# Reading a nanobody interface, swap by swap

The target is quinol monooxygenase.

Target sequence: MSDSVVAVVTFRPLPGRGPEVVELLAPIIAGVHEEPGCLLYALNEASDGSFWFVEKWATAADAERHSRSSPALPVLAERLSPLLEGVPVIVQGVAHPLGDPVKGAL

Starting nanobody, numbered straight along the chain: QVQLVEYGGGSVQAGGYLRLSCVASGSIFSIYYNGWYRQAPGKERELVASINSDGILNYADSVKGRFTISRDNAKNTVYLQMNSLKPEDTAVYYCAALTRQNYLILYWGQGTQVTVSS

The two are predicted to dock like this:
């Protein structure tokens, strides 16, 4: 039985700083992909310049370990946060897999 | 929601020592990372030492063996013991913290000057 966790993290770069954000995140994302239980950690960009991560973690314990102890987080806080307007917004929720079991679930 | 205040900066001759302290107040129970950073004139701010809630320590190569970070949870205080100081250690030293409530936001102290004369 999988107790996987899905989260969305949204944020907005300062004007003109989007390309710098992408460049910064590339090696950080690669490191997060090696963390235990990381099933998805994917960066997306909207047409208005905002970004979001879609994350999937194999268990709640894996997600909690990432949020408490990941070596990526201090680096993001030091390097990413100065490039952003405001603070990232994190949404984590309960899945409702409806319809096709592949298309209706992450 | 976290305030950090540094103490212990000053002037010292090369080979000397200083002990910096950083006192935290506010929503301190959510802190999971503490770091000491420094910025010399004309240089980027750099990590000097850090400690996380799992007790994992990190040091910059330039200070390994000379500096020690430690935390006293009863006093909500993080220390940086700086031994064998060199003129190259001259900088403003800042303490910083991360909390679980505000992912990716470092809280910073105001900084304390350390000056090492030859």
């Amino acid at each position: 039985m999988s107790d996987s966790v899905v989260a969305v993290v949204t944020f907005r770069p300062l004007p003109g700083r989007g390309p710098e954000v992408v460049e910064l995140l590339a090696p950080i994302i690669a490191g997060v992909h090696e963390e235990p239980g990381c099933l998805l950690y994917a960066l997306n960009e909207a047409s208005d310049g905002s970004f979001w991560f879609v994350e999937k973690w194999a268990t709640a314990a894996d997600a909690e370990r990432h949020s408490r102890s990941s070596p990526a987080l201090p680096v993001l806080a030091e390097r990413l946060s100065p490039l952003l307007e405001g603070v990232p917004v994190i949404v984590q929720g309960v899945a409702h897999p409806l319809g096709d079991p592949v298309k209706g679930a992450l | 929601q976290v305030q950090l205040v540094e103490y212990g900066g000053g002037s010292v001759q090369a080979g000397g020592y200083l002990r910096l302290s950083c006192v935290a107040s506010g929503s301190i129970f959510s802190i999971y990372y503490n770091g000491w950073y420094r910025q010399a004139p004309g240089k980027e701010r750099e990590l000097v030492a850090s400690i996380n809630s799992d007790g994992i320590l990190n040091y910059a190569d330039s200070v390994k063996g000379r500096f020690t970070i430690s935390r006293d949870n009863a006093k909500n205080t993080v220390y940086l013991q700086m031994n064998s100081l060199k003129p190259e250690d001259t900088a403003v030293y800042y303490c910083a913290a991360l909390t679980r409530q505000n992912y990716l936001i470092l809280y910073w102290g105001q900084g304390t000057q350390v000056t090492v004369s030859s």

The structures are computed, and so is the direction in which each swap shifts binding; no measurement has confirmed either.

## Phenylalanine in place of Tyr103, lysine in place of Leu104

Should phenylalanine in place of Tyr103, together with lysine in place of Leu104, be considered a gain-of-binding variant?

Prediction: No, it loses binding against the starting design. Both residues sit in CDR3. Tyr103 packs against the target's Ser67 and Ile90; Leu104 lies against its Leu73, Leu76 and Pro88, while the Leu104 backbone hydrogen-bonds to Ser81. The model places neither new side chain reliably. Charged lysine probably suits those greasy neighbours poorly, but the pair cannot be separated. The start remains the running best.

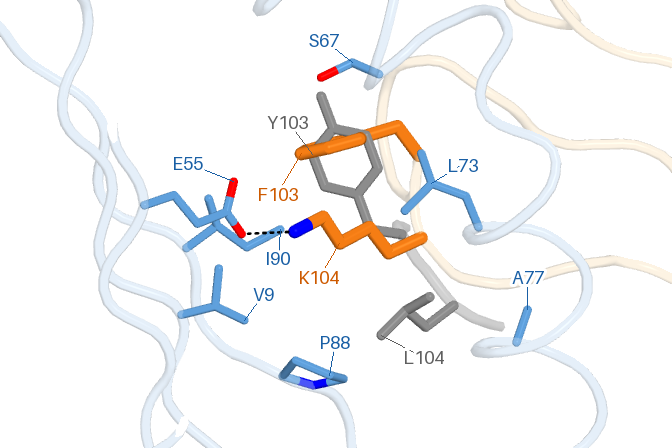
Phenylalanine at 103 and lysine at 104 (orange) over the old side chains (gray), with target residues including Ser67, Leu73, Pro88 and Ile90 in blue. Here and below, any dashes link polar atoms that lie close in one sampled model; only those that persist from model to model count as bonds in the text.

## Valine in place of Leu104

Could you say whether valine in place of Leu104 is a favourable change for binding the target?

Prediction: Unfavourable; it ranks worse. This swap stands alone, so the loss belongs to it. The variant's contacts are not resolved with confidence, but Leu104 starts out packed against the target's Leu73, Leu76 and Pro88. Valine is just as greasy but smaller, so it may fill that space less well. The start is still the running best.

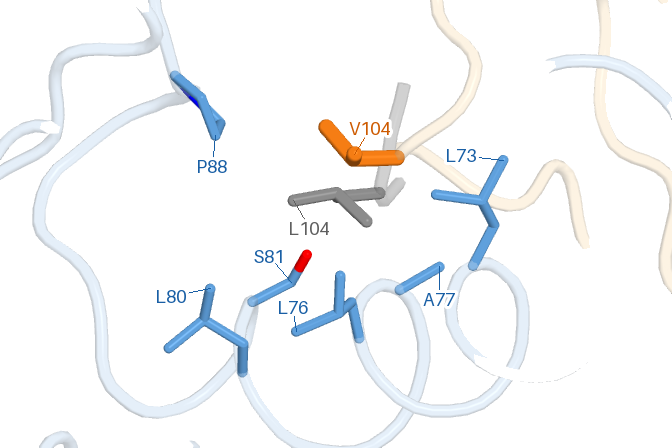
Valine in place of Leu104, with the target's Leu73, Leu76, Leu80, Ser81 and Pro88 among the residues drawn.

## Asparagine in place of Tyr33, glycine in place of Asp54

Any binding benefit from asparagine in place of Tyr33 plus glycine in place of Asp54?

Prediction: None. It's a liability, ranking worse. In the running best, Tyr33 of CDR1 packs on the target's Pro74, and Asp54 of CDR2 hydrogen-bonds to Ser69. Where the new residues settle is uncertain. Glycine has no side chain to replace Asp54's hydrogen bond, and asparagine lacks an aromatic ring for Pro74; either could contribute. Neither swap is kept.

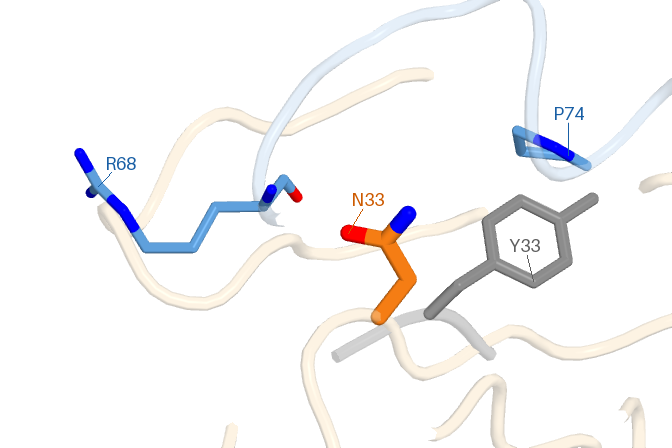
Asparagine in place of Tyr33, with the target's Arg68 and Pro74.

## Leucine in place of Tyr32

Predict the outcome of leucine in place of Tyr32 on complex formation with the target.

Prediction: Complex formation is favoured, by a large margin. Residue 32, in CDR1, packs on the target's Arg68 before and after. The changes lie around it: Ser53's side chain now hydrogen-bonds to the backbone of Arg68, Leu98 trades Ala77 for Leu73, and Leu104 gains Ile90 but loses its backbone bond to Ser81. The smaller leucine may let its neighbours settle better. Leu32 is carried forward in the new running best.

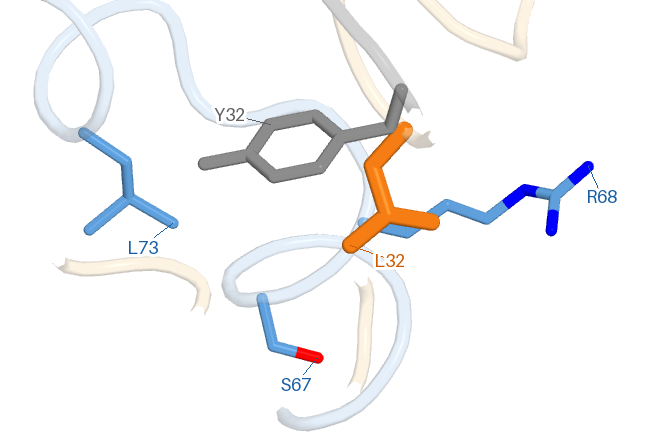
Leucine in place of Tyr32, with the target's Ser67, Arg68 and Leu73.

## Threonine in place of Asp54, valine in place of Ile105, isoleucine in place of Leu106

Should this triple swap, threonine for Asp54, valine for Ile105 and isoleucine for Leu106, be considered a gain-of-binding variant?

Prediction: No, it loses binding, and heavily. Asp54 now makes a salt bridge with the target's Arg68 as well as its hydrogen bond to Ser69. In CDR3, Ile105 packs on Val87, and Leu106 on Ala77 and Glu78. The variant's own contacts are unclear. Uncharged threonine cannot form the salt bridge, a likely cost, though the CDR3 swaps may share the blame. The running best stands.

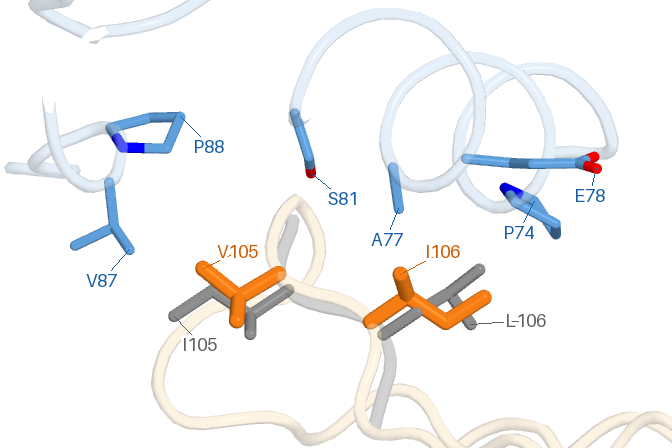
Valine at 105 and isoleucine at 106, with target residues including Ala77, Glu78 and Val87.

## Phenylalanine in place of Leu32, methionine in place of Leu104, threonine in place of Ile105

Is the trio of phenylalanine for Leu32, methionine for Leu104 and threonine for Ile105 a favourable change for binding the target?

Prediction: Unfavourable, by a wide margin. Phe32 keeps the target's Arg68 and adds Leu73. Met104 holds Leu76 and Pro88, swaps Ile90 for Leu80, and regains the backbone bond to Ser81. Thr105, however, only grazes Val87, where Ile105 had packed, and Ser53 loses its bond to Arg68's backbone. Polar threonine may be a poor match for Val87, but no single swap can be blamed. None is kept.

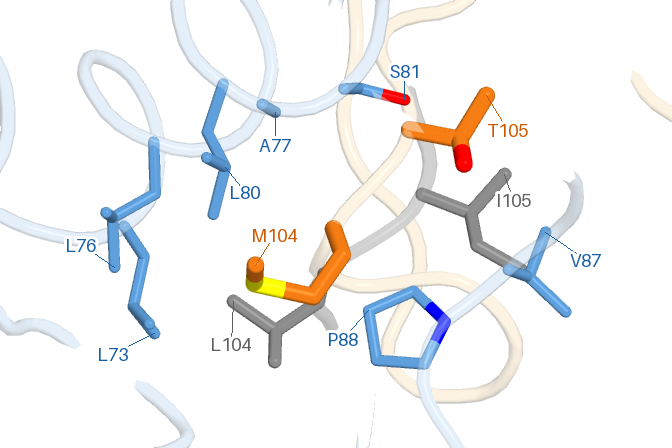
Methionine at 104 and threonine at 105, with target residues including Leu76, Leu80, Ser81, Val87 and Pro88.

## Tyrosine in place of Leu32, aspartate in place of Ser53, arginine in place of Asp54

Any binding benefit from tyrosine in place of Leu32, aspartate in place of Ser53 and arginine in place of Asp54?

Prediction: None. It's a serious liability. Tyr32 still packs on the target's Arg68, and Asp53 forms a salt bridge with it. But Arg54 gives up Asp54's links to Arg68 and Ser69, pairing with Glu64 instead. In CDR3, Tyr103 leaves Ser67 and Leu73 for Val9. Placing positive charge at 54, near Arg68, is a plausible part of the problem. The running best is unchanged.

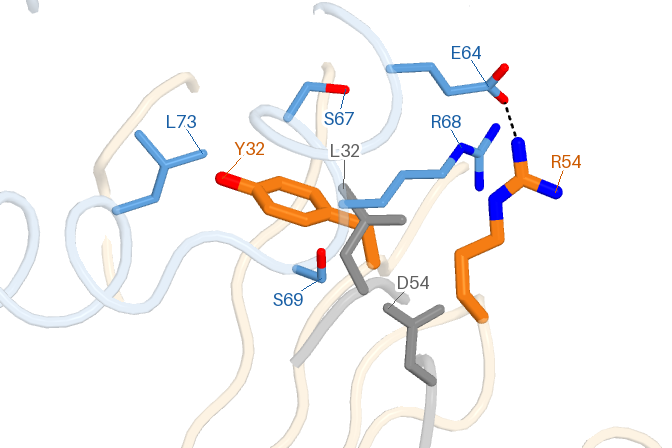
Tyrosine at 32 and arginine at 54, with the target's Glu64, Ser67, Arg68, Ser69 and Leu73.

## Glutamate in place of Asp54, leucine in place of Ile105, lysine in place of Leu106

Predict the outcome of glutamate for Asp54, leucine for Ile105 and lysine for Leu106 on complex formation with the target.

Prediction: Complex formation is strongly disfavoured. Asp54 bridges to the target's Arg68 and bonds to Ser69, Ile105 packs on Val87, and Leu106 on Ala77 and Glu78. No trustworthy arrangement emerges for the replacements. Glutamate keeps the charge but is longer, so Asp54's size may matter too; the CDR3 swaps leave that open. The running best holds.

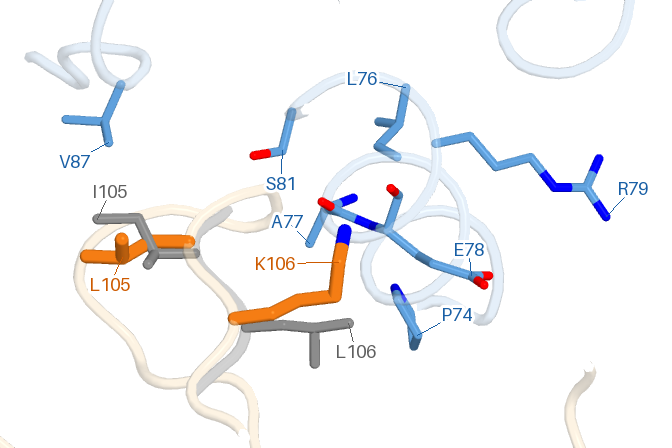
Leucine at 105 and lysine at 106, laid onto the earlier design's pose, with target residues including Ala77, Glu78 and Val87.

## Isoleucine in place of Leu98, isoleucine in place of Tyr103

Should isoleucine at both Leu98 and Tyr103 be considered a gain-of-binding variant?

Prediction: Yes, it gains binding, a plain improvement. Oddly, the contacts thin out. Ile98 keeps the target's Pro74 but drops Leu73; Ile103 keeps Ser67 and Leu73 but drops Ile90; Leu32 no longer packs on Arg68. The listed contacts therefore do not explain the gain, and the pair shares the credit. Both isoleucines join Leu32 in the new running best.

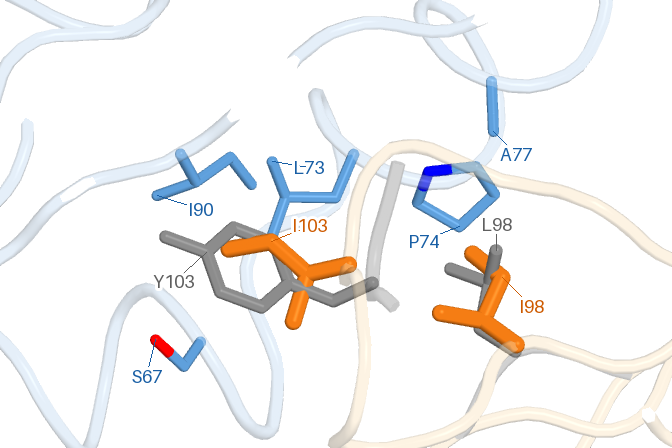
Isoleucine at 98 and 103, with the target's Ser67, Leu73, Pro74, Ala77 and Ile90.

## Glycine in place of Asn52, histidine in place of Arg100

Could you say whether glycine in place of Asn52, with histidine in place of Arg100, is a favourable change for binding the target?

Prediction: Unfavourable, and markedly so. Asn52, in CDR2, packs on the target's Ser69; Arg100, in CDR3, forms a salt bridge with Glu64. The variant's contacts cannot be read with confidence. Glycine offers no side chain to cover Ser69, which may hurt, but histidine's share is unknown. Neither swap is retained.

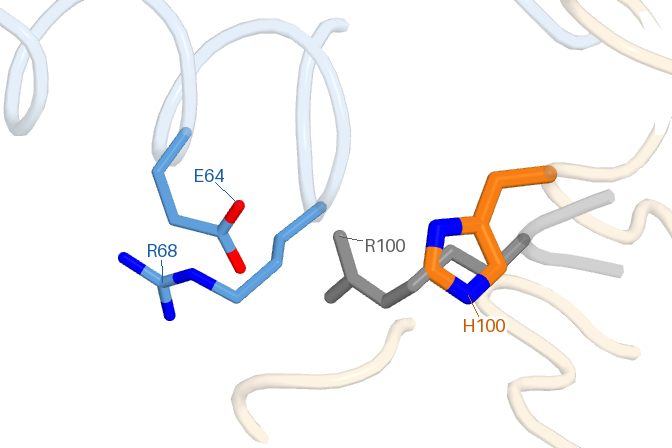
Histidine in place of Arg100, laid onto the earlier design's pose, with the target's Glu64 and Arg68.

## Lysine in place of Tyr33, histidine in place of Leu104

Any binding benefit from lysine in place of Tyr33 and histidine in place of Leu104?

Prediction: None. It's a large liability. Tyr33 packs on the target's Pro74, and Leu104 on Leu76, Pro88 and Ile90. The new side chains have no dependable placement. Both swaps bring polar groups to greasy surroundings, a likely mismatch, though their effects cannot be told apart. The running best stays put.

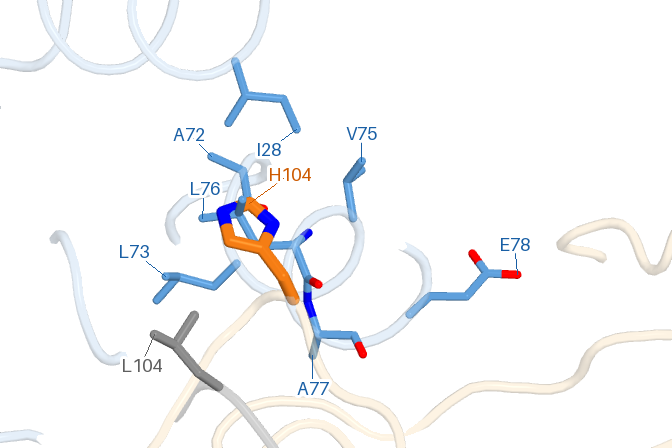
Histidine in place of Leu104, laid onto the earlier design's pose, with target residues including Leu73, Leu76 and Ala77.

## Tyrosine in place of Ile103

Predict the outcome of tyrosine in place of Ile103 on complex formation with the target.

Prediction: Complex formation is strongly disfavoured. Yet Tyr103 keeps the target's Ser67 and Leu73 and regains Ile90, while Leu32 packs on Arg68 again. More contacts, worse predicted binding: the contact list does not explain it. As a lone swap, it does show that isoleucine is preferred at 103 in this background. Ile103 stays.

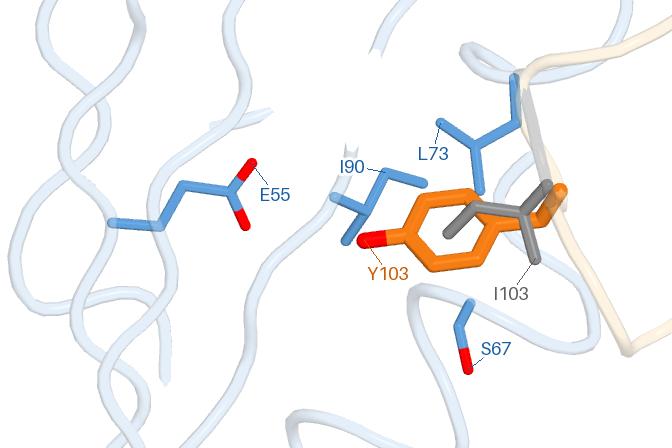
Tyrosine in place of Ile103, with the target's Glu55, Ser67, Leu73 and Ile90.

## Arginine in place of Leu32, proline in place of Ile103

Should arginine in place of Leu32, combined with proline in place of Ile103, be considered a gain-of-binding variant?

Prediction: No, it loses binding by a large margin. Arg32 packs on the target's Arg68 and takes over the salt bridge to Glu64, which Arg100 gives up. Pro103 keeps Leu73 and trades Ser67 for Ile90. One bridge thus replaces another, and extra positive charge beside Arg68 may cost something. Both swaps are dropped.

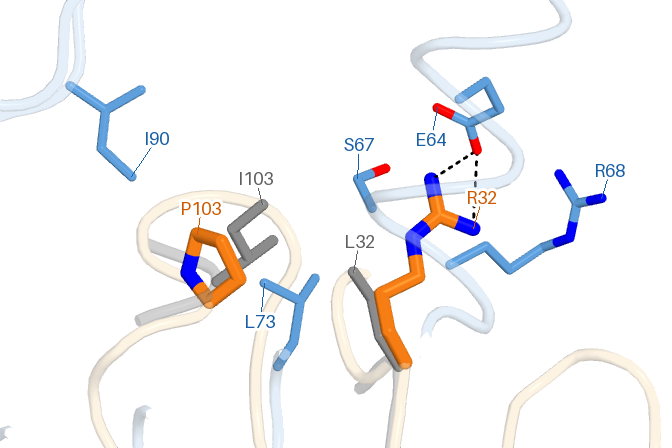
Arginine at 32 and proline at 103, with the target's Glu64, Ser67, Arg68, Leu73 and Ile90.

## Leucine in place of Ile98, valine in place of Ile103, serine in place of Leu104

Is the combination of leucine for Ile98, valine for Ile103 and serine for Leu104 a favourable change for binding the target?

Prediction: Unfavourable, with a large drop. Ile98 packs on the target's Pro74, Ile103 on Ser67 and Leu73, and Leu104 on Leu76, Pro88 and Ile90. The replacements' positions are too uncertain to interpret. Small, polar serine is probably a weak substitute for Leu104, but three swaps moved together. The running best survives.

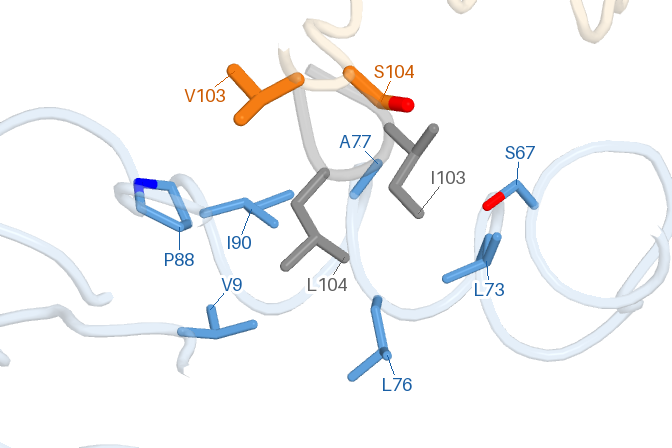
Valine at 103 and serine at 104, laid onto the earlier design's pose, with target residues including Ser67, Leu73, Leu76, Pro88 and Ile90.

## Glycine in place of Ser53, alanine in place of Arg100, glutamate in place of Gln101

Any binding benefit from glycine in place of Ser53, alanine in place of Arg100 and glutamate in place of Gln101?

Prediction: Yes, a plain predicted benefit. Gly53 forms a backbone-to-backbone hydrogen bond with the target's Arg68, which Ser53 had only grazed, and Leu32 now packs on Ser67. Ala100 gives up the salt bridge to Glu64; residue 101 has no lasting contact either way. The new backbone bond may help, but the credit is shared. All three swaps enter the new running best.

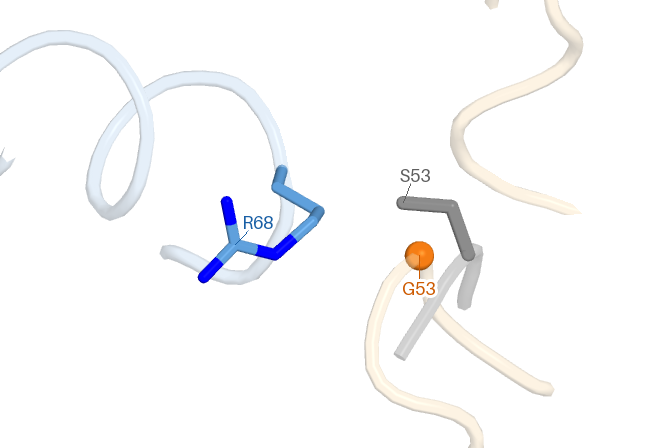
Glycine in place of Ser53, with the target's Arg68.

## Phenylalanine in place of Leu32, tryptophan in place of Asn52, aspartate in place of Gly53

Predict the outcome of phenylalanine for Leu32, tryptophan for Asn52 and aspartate for Gly53 on complex formation with the target.

Prediction: Complex formation is strongly disfavoured. Leu32 packs on the target's Ser67, Asn52 on Ser69, and Gly53 shares its backbone bond with Arg68. How the variant would sit is unresolved. All three replacements are larger, so crowding is a reasonable suspicion, not a finding. The running best is untouched.

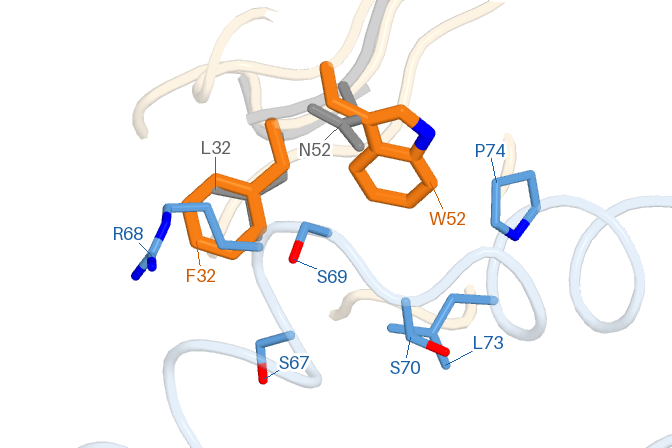
Phenylalanine at 32 and tryptophan at 52, laid onto the earlier design's pose, with target residues including Ser67, Arg68 and Ser69.

## Aspartate in place of Tyr33, arginine in place of Ile103, proline in place of Ile105

Should aspartate for Tyr33, arginine for Ile103 and proline for Ile105 together be considered a gain-of-binding variant?

Prediction: No, it loses binding heavily. Tyr33 packs on the target's Pro74, Ile103 on Ser67 and Leu73, and Ile105 on Val87. The new contacts are not reliably modelled. Two charged residues replacing side chains that pack on Pro74 and Leu73 are a likely drawback, with no way to apportion the loss. None is carried forward.

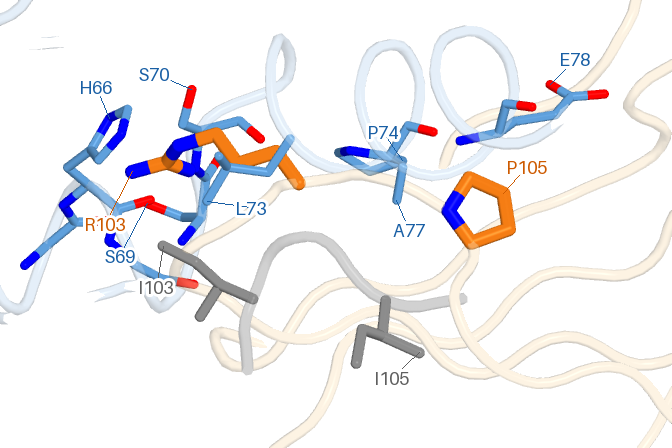
Arginine at 103 and proline at 105, laid onto the earlier design's pose, with target residues including Ser67, Leu73, Pro74 and Ala77.

## The overall best

The best design carries Leu32, Gly53, Ile98, Ala100, Glu101 and Ile103, and is predicted to bind far better than the start.

Final sequence: QVQLVEYGGGSVQAGGYLRLSCVASGSIFSILYNGWYRQAPGKERELVASINGDGILNYADSVKGRFTISRDNAKNTVYLQMNSLKPEDTAVYYCAAITAENILILYWGQGTQVTVSS

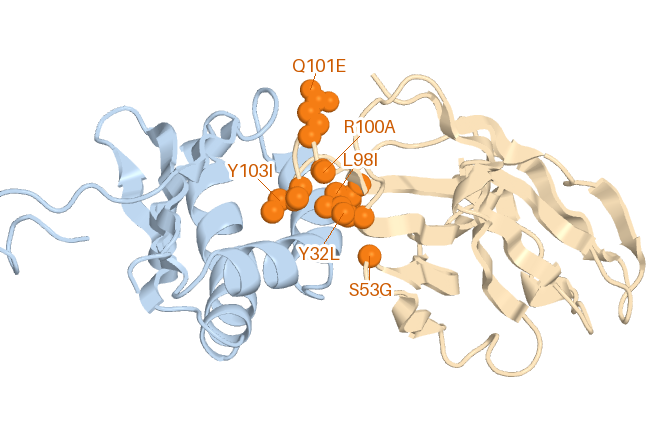
The whole final complex, target pale blue and nanobody pale orange, with the side chains that differ from the start as orange spheres.

## What this target wants from a binder

The predictions favor a greasy CDR3 against the target's Leu73 to Glu78 stretch and its Val87 to Ile90 edge. Leucine at 104 is the firmest lesson there: valine alone loses, and lysine, methionine, histidine and serine all lose in company. Isoleucine beats tyrosine at 103 in a direct swap. Keeping Ile98, Ile105 and Leu106 looks sensible, but their replacements were only tried in groups.

In CDR1, leucine at 32 clearly beats the original tyrosine; phenylalanine and arginine appear only in losing groups. Tyr33, against Pro74, is best left aromatic, since asparagine, lysine and aspartate all come with losses.

In CDR2, the predictions favor aspartate at 54, facing Arg68 and Ser69; glycine, threonine, arginine and glutamate never appear in a winning variant. Asn52 is worth keeping, and glycine at 53 offers a backbone bond to Arg68. Arg100's salt bridge to Glu64 seems dispensable, at least alongside Gly53 and Glu101.

What to avoid: charge or polarity among the greasy CDR3 contacts, added positive charge near Arg68, and judging a variant by its number of contacts alone.